# Refining a nanobody against a type 11 methyltransferase

The target is a type 11 methyltransferase from Actinomycetes.

Target sequence: MTGGQAVTTVHGRCCPTAVYEAGLRSVAGRLWIRHTDGRRESLPVDRWRGGVKPGDAFLLRRCNGPTLDVGCGPGRLAAALTVRGIPALGIDVAPFAVELTRRAGAVALRRDVFGRLPGEGRWAALVLADGNIGIGGDPARLLSRTTELLAPTGRALVELEPPGRPTGAHLIRLEGPDGRVSRAFPWAFVGVEEIAHLAAGAGLRIMEIWRSKGRCFAALGS

Starting nanobody, numbered sequentially rather than by an antibody scheme: QVQLQESGGGLVQAGGSLRLSCAASGTTISDNYVGWYRQAPGKEREFVAAISPGGITFYADSVKGRFTISRDNAKNTVYLQMNSLKPEDTAVYYCAVSKGFEEEPDGNAYWGQGTQVTVSS

Computed backbone of the complex, before any changes:
Amino acid sequence: MTGGQAVTTVHGRCCPTAVYEAGLRSVAGRLWIRHTDGRRESLPVDRWRGGVKPGDAFLLRRCNGPTLDVGCGPGRLAAALTVRGIPALGIDVAPFAVELTRRAGAVALRRDVFGRLPGEGRWAALVLADGNIGIGGDPARLLSRTTELLAPTGRALVELEPPGRPTGAHLIRLEGPDGRVSRAFPWAFVGVEEIAHLAAGAGLRIMEIWRSKGRCFAALGS
Amino acid sequence: QVQLQESGGGLVQAGGSLRLSCAASGTTISDNYVGWYRQAPGKEREFVAAISPGGITFYADSVKGRFTISRDNAKNTVYLQMNSLKPEDTAVYYCAVSKGFEEEPDGNAYWGQGTQVTVSS
């Protein structure tokens, strides 16, 4: 028995974006949320990387003009809008996500939703799909930001947590396909019970709530 | 010129309480994430608690239920109430201000100079 075992010392945890990008690059596309209580929840990277998925069609039909896809990931929604002749811009903080969106034929920028963006005050639609209402762990702030981005008649189209799932703002970590776990960052999980109150606080009304293929959505407007 | 001044540290027996303050100038605390971090000798700096622009609070597991972060926007000051203190809480405590919590304290955060907390058994 002379096989040595190397003790791998990990120097700190990496940033969440690096773990996210590792999930996007991996063939299996495996990525998990690690909750503070130890629970691990699989993320649907396959949905993000593929084409239009069940439930997307009704969301896309509600995008009736220039559309901002927030947290666009690999760009499935921005690309689908582009093919339909609807001007679309994907934004993500991860450079590889932006690259994938551009490869899919859509316009994308490496941007934080809370930073400066083109077309502020002129977007007809803003999409927060795949749980992206949770960005920043402060959904009231994010919805206020959407009112700054939207044209007066514009709509925020928000995907919500299905009924029965835990909601609230938490610190979470990402776990990638190689087992690396990110530094903690804030995220919020928002369901139907919360969206009306949050929207009202941002000066938005619920214009519509719909369910499609097991997914739940709201259209918000002023 | 963002400046942060921590105060309220000191020596306390285990089980005791302290309240730390972080007074800010050159920035508005309610426009930022404001966090408390701590560093014990020979250890890496670690996250303790944070408050978001919208007032949402976050805590490290090791301090949940014992520490409370709060803010007073009129005084541009963030507080850390520390109860049920343990010797393991002994560290220099720093406040930091940043635009996003995923920008954890590295090159883009503004830092205070720190205040020592020592918890004796």
């Amino acid at each position: 028995m002379t096989g040595g075992q190397a003790v791998t010392t990990v120097h700190g945890r990496c940033c969440p974006t690096a773990v996210y990008e590792a999930g996007l690059r991996s063939v299996a596309g495996r990525l998990w949320i690690r909750h503070t209580d130890g629970r691990r929840e699989s993320l649907p990277v396959d949905r993000w990387r593929g084409g239009v998925k069940p439930g997307d069609a009704f969301l896309l039909r509600r995008c009736n003009g220039p559309t901002l896809d927030v947290g666009c990931g690999p760009g499935r929604l921005a690309a689908a809008l582009t093919v339909r002749g609807i001007p679309a811009l994907g934004i993500d903080v991860a450079p590889f996500a932006v690259e994938l969106t551009r490869r899919a034929g859509a316009v994308a920028l490496r941007r934080d939703v809370f930073g400066r963006l083109p077309g502020e005050g002129r977007w007809a639609a803003l999409v927060l799909a795949d749980g992206n209402i949770g960005i920043g762990g402060d959904p009231a702030r994010l919805l206020s930001r959407t009112t700054e981005l939207l044209a007066p008649t514009g709509r925020a189209l928000v995907e919500l947590e299905p009924p029965g799932r835990p909601t609230g703002a938490h610190l979470i970590r990402l776990e990638g396909p190689d087992g690396r776990v990110s530094r903690a960052f804030p995220w919020a999980f928002v369901g139907v019970e919360e969206i009306a109150h949050l929207a009202a606080g941002a000066g938005l009304r619920i214009m519509e709530i719909w369910r499609s293929k097991g997914r739940c959505f709201a259209a918000l407007g002023s | 010129q963002v400046q942060l001044q921590e105060s309220g540290g000191g020596l306390v027996q285990a089980g005791g309480s302290l309240r730390l303050s972080c007074a800010a100038s050159g920035t508005t605390i309610s426009d930022n994430y404001v966090g408390w971090y701590r560093q014990a000798p020979g250890k890496e700096r670690e996250f303790v608690a944070a408050i978001s622009p919208g007032g949402i609070t976050f805590y490290a597991d090791s301090v949940k239920g014992r520490f409370t972060i709060s803010r007073d926007n009129a005084k541009n000051t963030v507080y850390l109430q520390m109860n049920s203190l343990k010797p393991e809480d002994t560290a220099v405590y720093y406040c930091a201000v940043s635009k996003g919590f995923e920008e954890e304290p590295d090159g883009n955060a503004y830092w205070g100079q720190g205040t020592q907390v020592t918890v004796s058994s």

All structures and binding effects described here are computed predictions, not measurements.

## CDR3 and CDR2 along target Leu171 and Asp138

F101L leaves the nanobody a weaker predicted binder. In CDR3, Phe101 rests against target Leu171 and Pro186. Leucine reaches the same residues, but the binding pose shifts, suggesting that the broad aromatic ring fits this nonpolar surface better. The starting design remains the parent, the best design so far and the basis of the next variant.

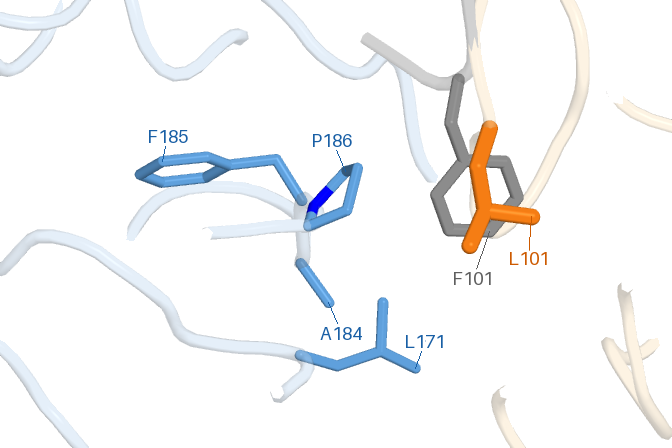
F101L beside target Leu171 and Pro186, with the old side chain gray, the new one orange and target residues blue. In every panel, a dashed line is a polar contact in that particular model; the text goes by what most predictions agree on, which may be fewer bonds.

Relative to the parent, D31S+G54S is predicted to bind better. In CDR2, Gly54 hydrogen-bonds to target Asp138 through its backbone; serine keeps that bond and adds another from its hydroxyl. In CDR1, Asp31 has no steady contact, whereas Ser31 grazes target Arg141. Binder Ile56 also gains contact with target Ala169. The added hydrogen bond is a plausible cause, although neither substitution is tested alone. Both are carried forward.

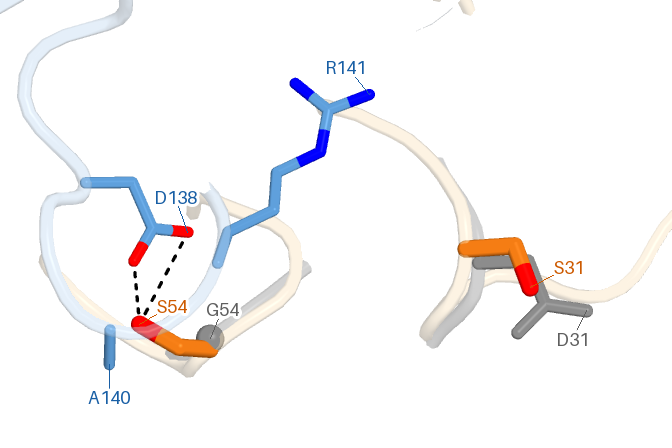
G54S and D31S with target Asp138, Ala140 and Arg141.

On this prediction, F58M+E103L would make binding much weaker. Binder Phe58 spans target Gly137, Ala169, His170, Leu171 and Pro186, of which methionine retains only Leu171 and Pro186. Binder Glu103 forms a salt bridge with target Arg173 and a side-chain hydrogen bond to the backbone of target Ala184. Leucine loses both and lies against Leu171 and Pro186, although its backbone bond to Ala184 survives. Binder Phe101 also loses touch with Leu171. Either substitution could be responsible, and neither is kept.

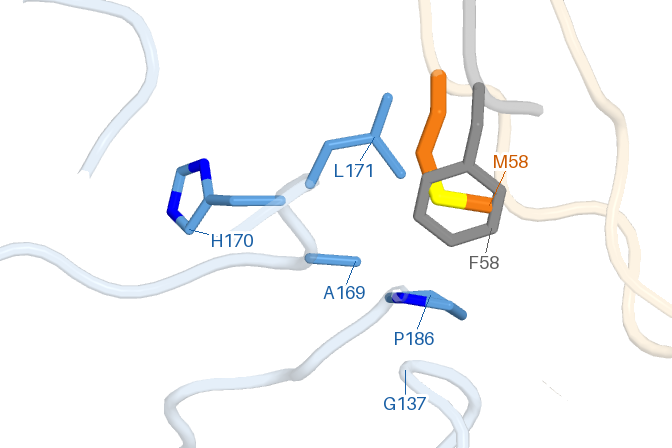
F58M with target Gly137, Ala169, His170, Leu171 and Pro186.

## CDR2 and the target's Asp138 loop

S52I leaves the nanobody a far weaker binder in the prediction. Binder Ser52 sits against target Asp138 and hydrogen-bonds to it. Isoleucine is bulkier and lacks a hydroxyl, so it may both crowd the loop and forfeit the bond. The variant cannot be placed reliably on the target, leaving its contacts unknown.

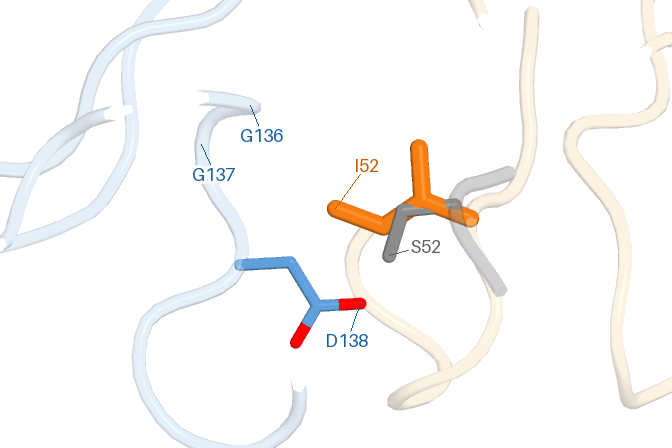
S52I with target Gly136, Gly137 and Asp138.

Relative to the parent, S52Y+E102H is predicted to bind far worse. Tyrosine has a hydroxyl, but presumably holds it too far out to replace the bond from Ser52 to target Asp138. In CDR3, Glu102 touches target Pro16 and forms a salt bridge with target Arg183, which requires a negative charge that histidine lacks. No dependable pose emerges to confirm either explanation.

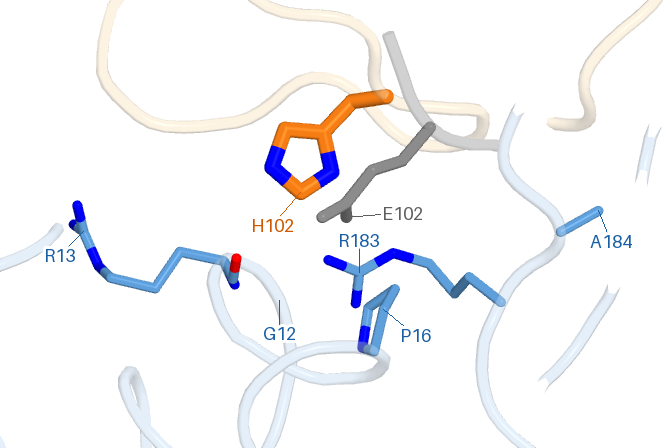
E102H, with the variant laid onto the parent's pose, near target Arg13, Pro16 and Arg183.

On this prediction, F58I+Y59Q would make binding much weaker. Binder Tyr59 only brushes target Leu171, whereas Phe58 covers a broad patch around it. Losing the Phe58 ring seems the likelier cause, but the substitutions are not separated and the variant's placement is uncertain.

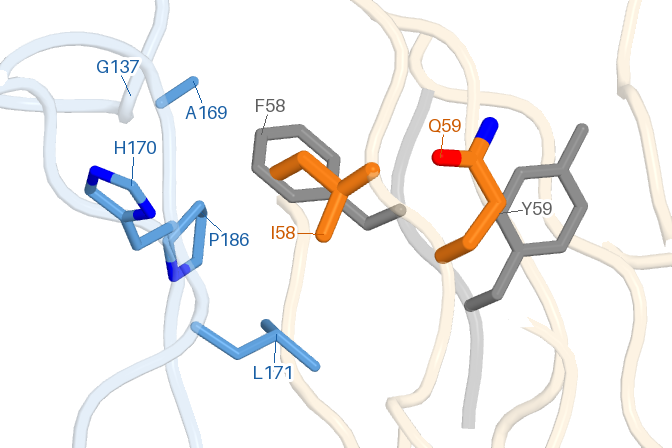
F58I and Y59Q with target Gly137, Ala169, His170, Leu171 and Pro186.

S52G+S54F leaves a far weaker predicted binder. Both parent serines hydrogen-bond to target Asp138. Gly52 makes no steady contact, and Phe54 lies instead against target Ala140, Arg141 and Ser144, while binder Glu103 loses its packing against target Arg183. The ring's new contacts apparently cannot repay the lost hydrogen bonds.

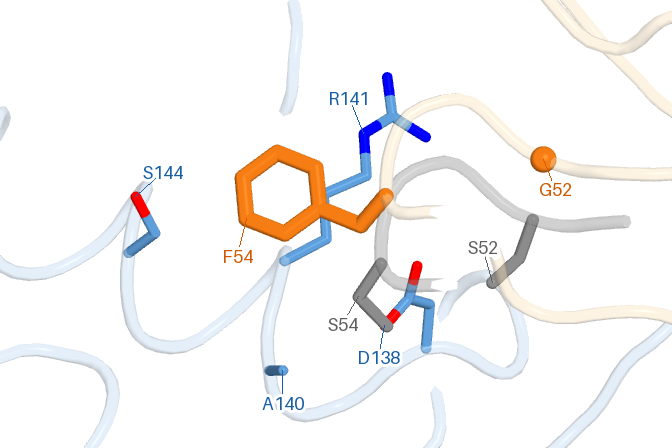
S54F and S52G with target Asp138, Ala140, Arg141 and Ser144.

Relative to the parent, S52G+S54A+I56P is expected to bind worse. Both hydroxyls are again removed, and Gly52 only skims target Asp138. Ala54, however, preserves the backbone bond to Asp138 and touches target Ala140, which may explain the milder loss. Pro56 keeps the contact of Ile56 with Asp138 but not with target Ala169. Binder Glu44 gains a hydrogen bond to target His11, evidently too little to compensate. The parent still carries only D31S+G54S.

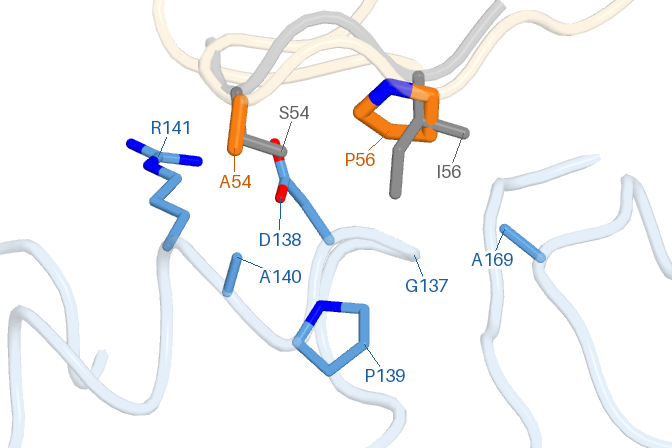
S54A and I56P with target Asp138, Ala140 and Ala169.

## CDR3, the target's arginines and the interface rim

On this prediction, E103D would make binding stronger. Aspartate is one methylene shorter than glutamate, yet keeps the salt bridge to target Arg173 and the hydrogen bonds to target Ala184. It gives up packing against target Arg183, which binder Glu102 now takes on. The shorter acid may let the loop settle more comfortably against these arginines. This variant becomes the parent.

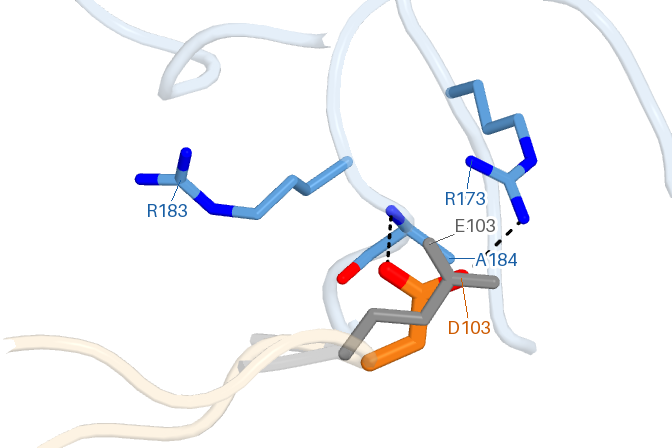
E103D with target Arg173, Arg183 and Ala184.

D106S leaves the nanobody about as good a binder, as modelled. Binder Asp106 only grazes target Gln5 and Ala6, and serine has no lasting contact, so this peripheral touch appears to contribute little. The parent is unchanged.

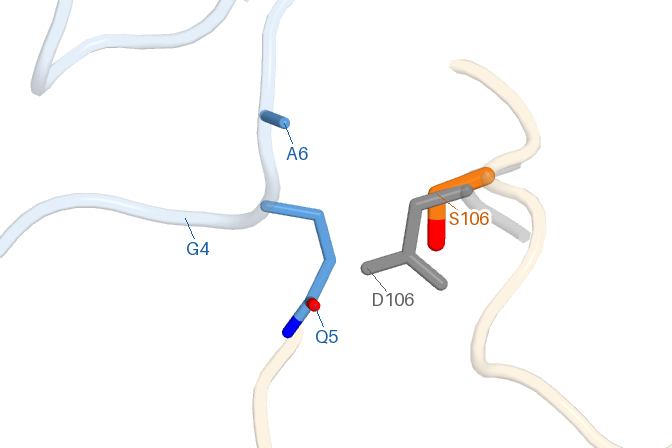
D106S with target Gly4, Gln5 and Ala6.

Relative to the parent, Y59R+D106I is predicted to bind worse. Arg59 brushes target Leu171 just as tyrosine does, while Ile106 loses the faint contact with target Gln5 and Ala6. The pose shifts, but these small contact changes do not explain the result. Neither substitution is kept.

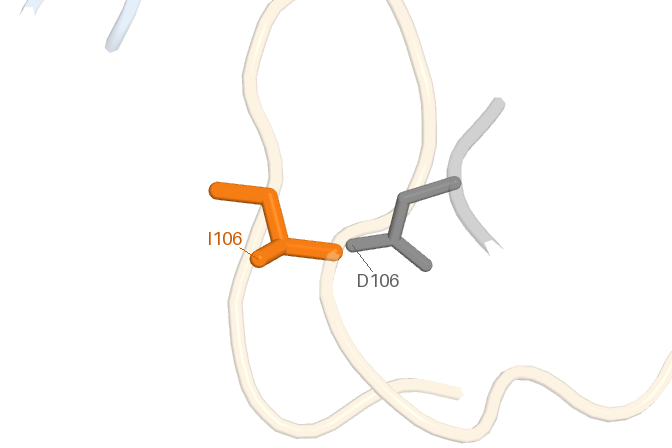
D106I, with the parent laid onto the variant's pose and no target residue close enough to draw.

On this prediction, Y33W+E104K would make binding weaker. In CDR1, Tyr33 hydrogen-bonds to the backbone of target Gly136; tryptophan trades this for contact with target Pro186. Binder Glu104 lies against target Arg183, whereas lysine finds no steady partner, perhaps because like charges repel. The pose shifts, and binder Glu102 loses both its salt bridge to Arg183 and its contact with target Pro16. Either substitution could drive the rearrangement, and the parent stands.

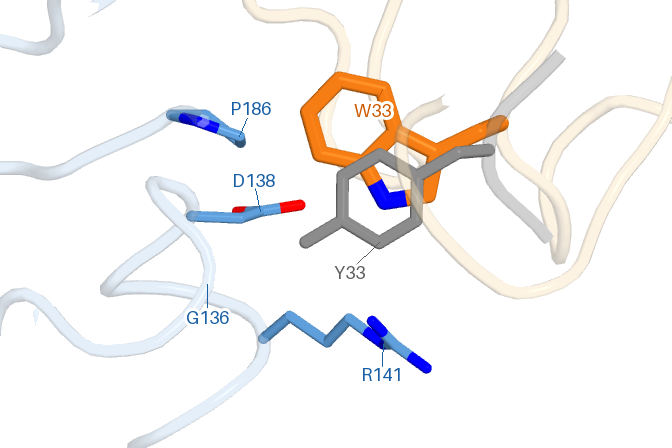
Y33W with target Gly136, Asp138, Arg141 and Pro186.

## In and around the nonpolar contacts of CDR2 and CDR3

I56V+G100N+D106S leaves the nanobody a stronger predicted binder. The smaller Val56 stays against target Asp138 but no longer reaches target Ala169. Asn100 lightly touches target Asp112, where glycine has no steady contact, and Ser106 again lets go of target Gln5 and Ala6. Since D106S alone is about neutral, the gain probably involves the other substitutions or the combination, although the contacts offer no clear reason. All three pass into the new parent.

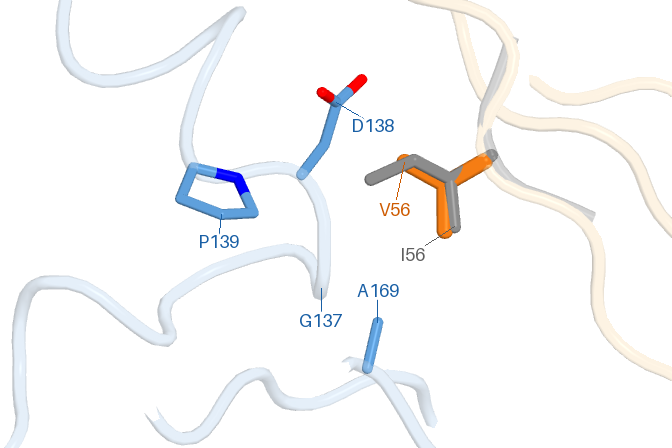
I56V with target Gly137, Asp138, Pro139 and Ala169.

Relative to this parent, F101I is expected to bind worse. Binder Phe101 touches target Leu171 and Pro186, but isoleucine reaches only Pro186. Together with the earlier leucine variant, this suggests that hydrophobicity alone is insufficient and that the ring's size or flat shape matters. Phe101 stays.

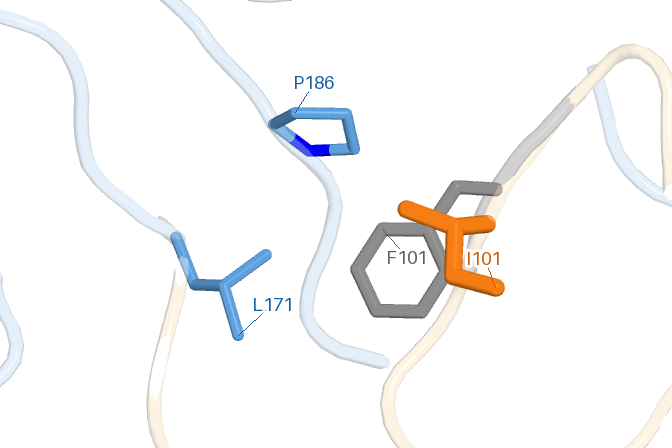
F101I with target Leu171 and Pro186.

On this prediction, S52D+F58M would make binding far weaker. Aspartate would put a negative charge beside target Asp138, where Ser52 supplies a hydrogen bond, and flexible methionine may cover less of the patch around target Leu171 than Phe58 does. Both explanations are inferences, since the variant has no reliable pose. It is set aside.

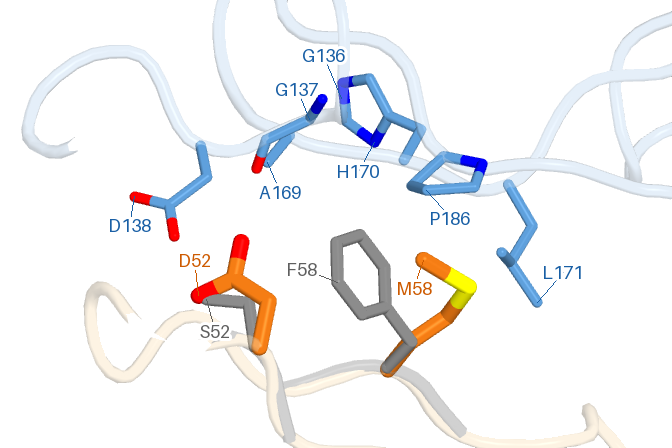
F58M and S52D, with the variant laid onto the parent's pose, near target Asp138, Leu171 and Pro186.

## The interface as a whole

The best design carries D31S+G54S+I56V+G100N+E103D+D106S. It is predicted to bind far better than the starting nanobody, and its interface is modelled with confidence.

Final sequence: QVQLQESGGGLVQAGGSLRLSCAASGTTISSNYVGWYRQAPGKEREFVAAISPSGVTFYADSVKGRFTISRDNAKNTVYLQMNSLKPEDTAVYYCAVSKNFEDEPSGNAYWGQGTQVTVSS

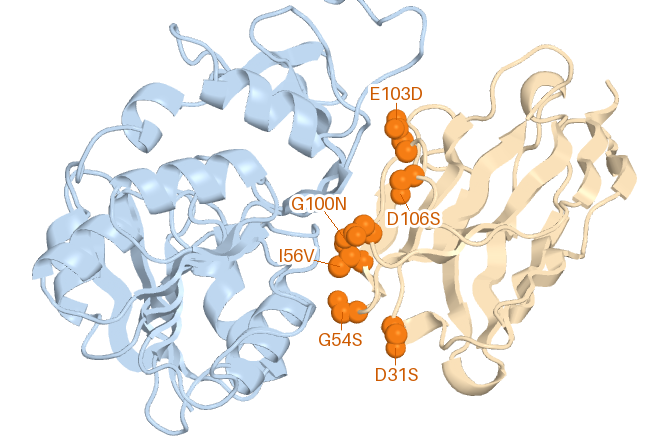
The final complex, with the target pale blue, the binder pale orange and side chains that differ from the start as orange spheres.

At target Asp138, the predictions favor small hydrogen-bond donors: serines at binder positions 52 and 54, with valine accepted alongside at 56. Nearby, binder Tyr33 bonds to the backbone of target Gly136, and binder Pro53 rests against target Arg141.

Over target Leu171 and Pro186, they favor aromatic rings at binder positions 58 and 101, with the unvaried framework residue Phe47 also touching Leu171. Facing target Arg173 and Arg183, they favor an acidic stretch at binder positions 102 to 104, with aspartate preferred to glutamate at 103.

The predictions argue most directly against bulk at binder position 52 and smaller aliphatic side chains at 101. Combined substitutions also caution against glycine or an acid at 52, removing the hydroxyl at 54, replacing Tyr33 or Phe58, and neutralizing or reversing the charges at 102 to 104.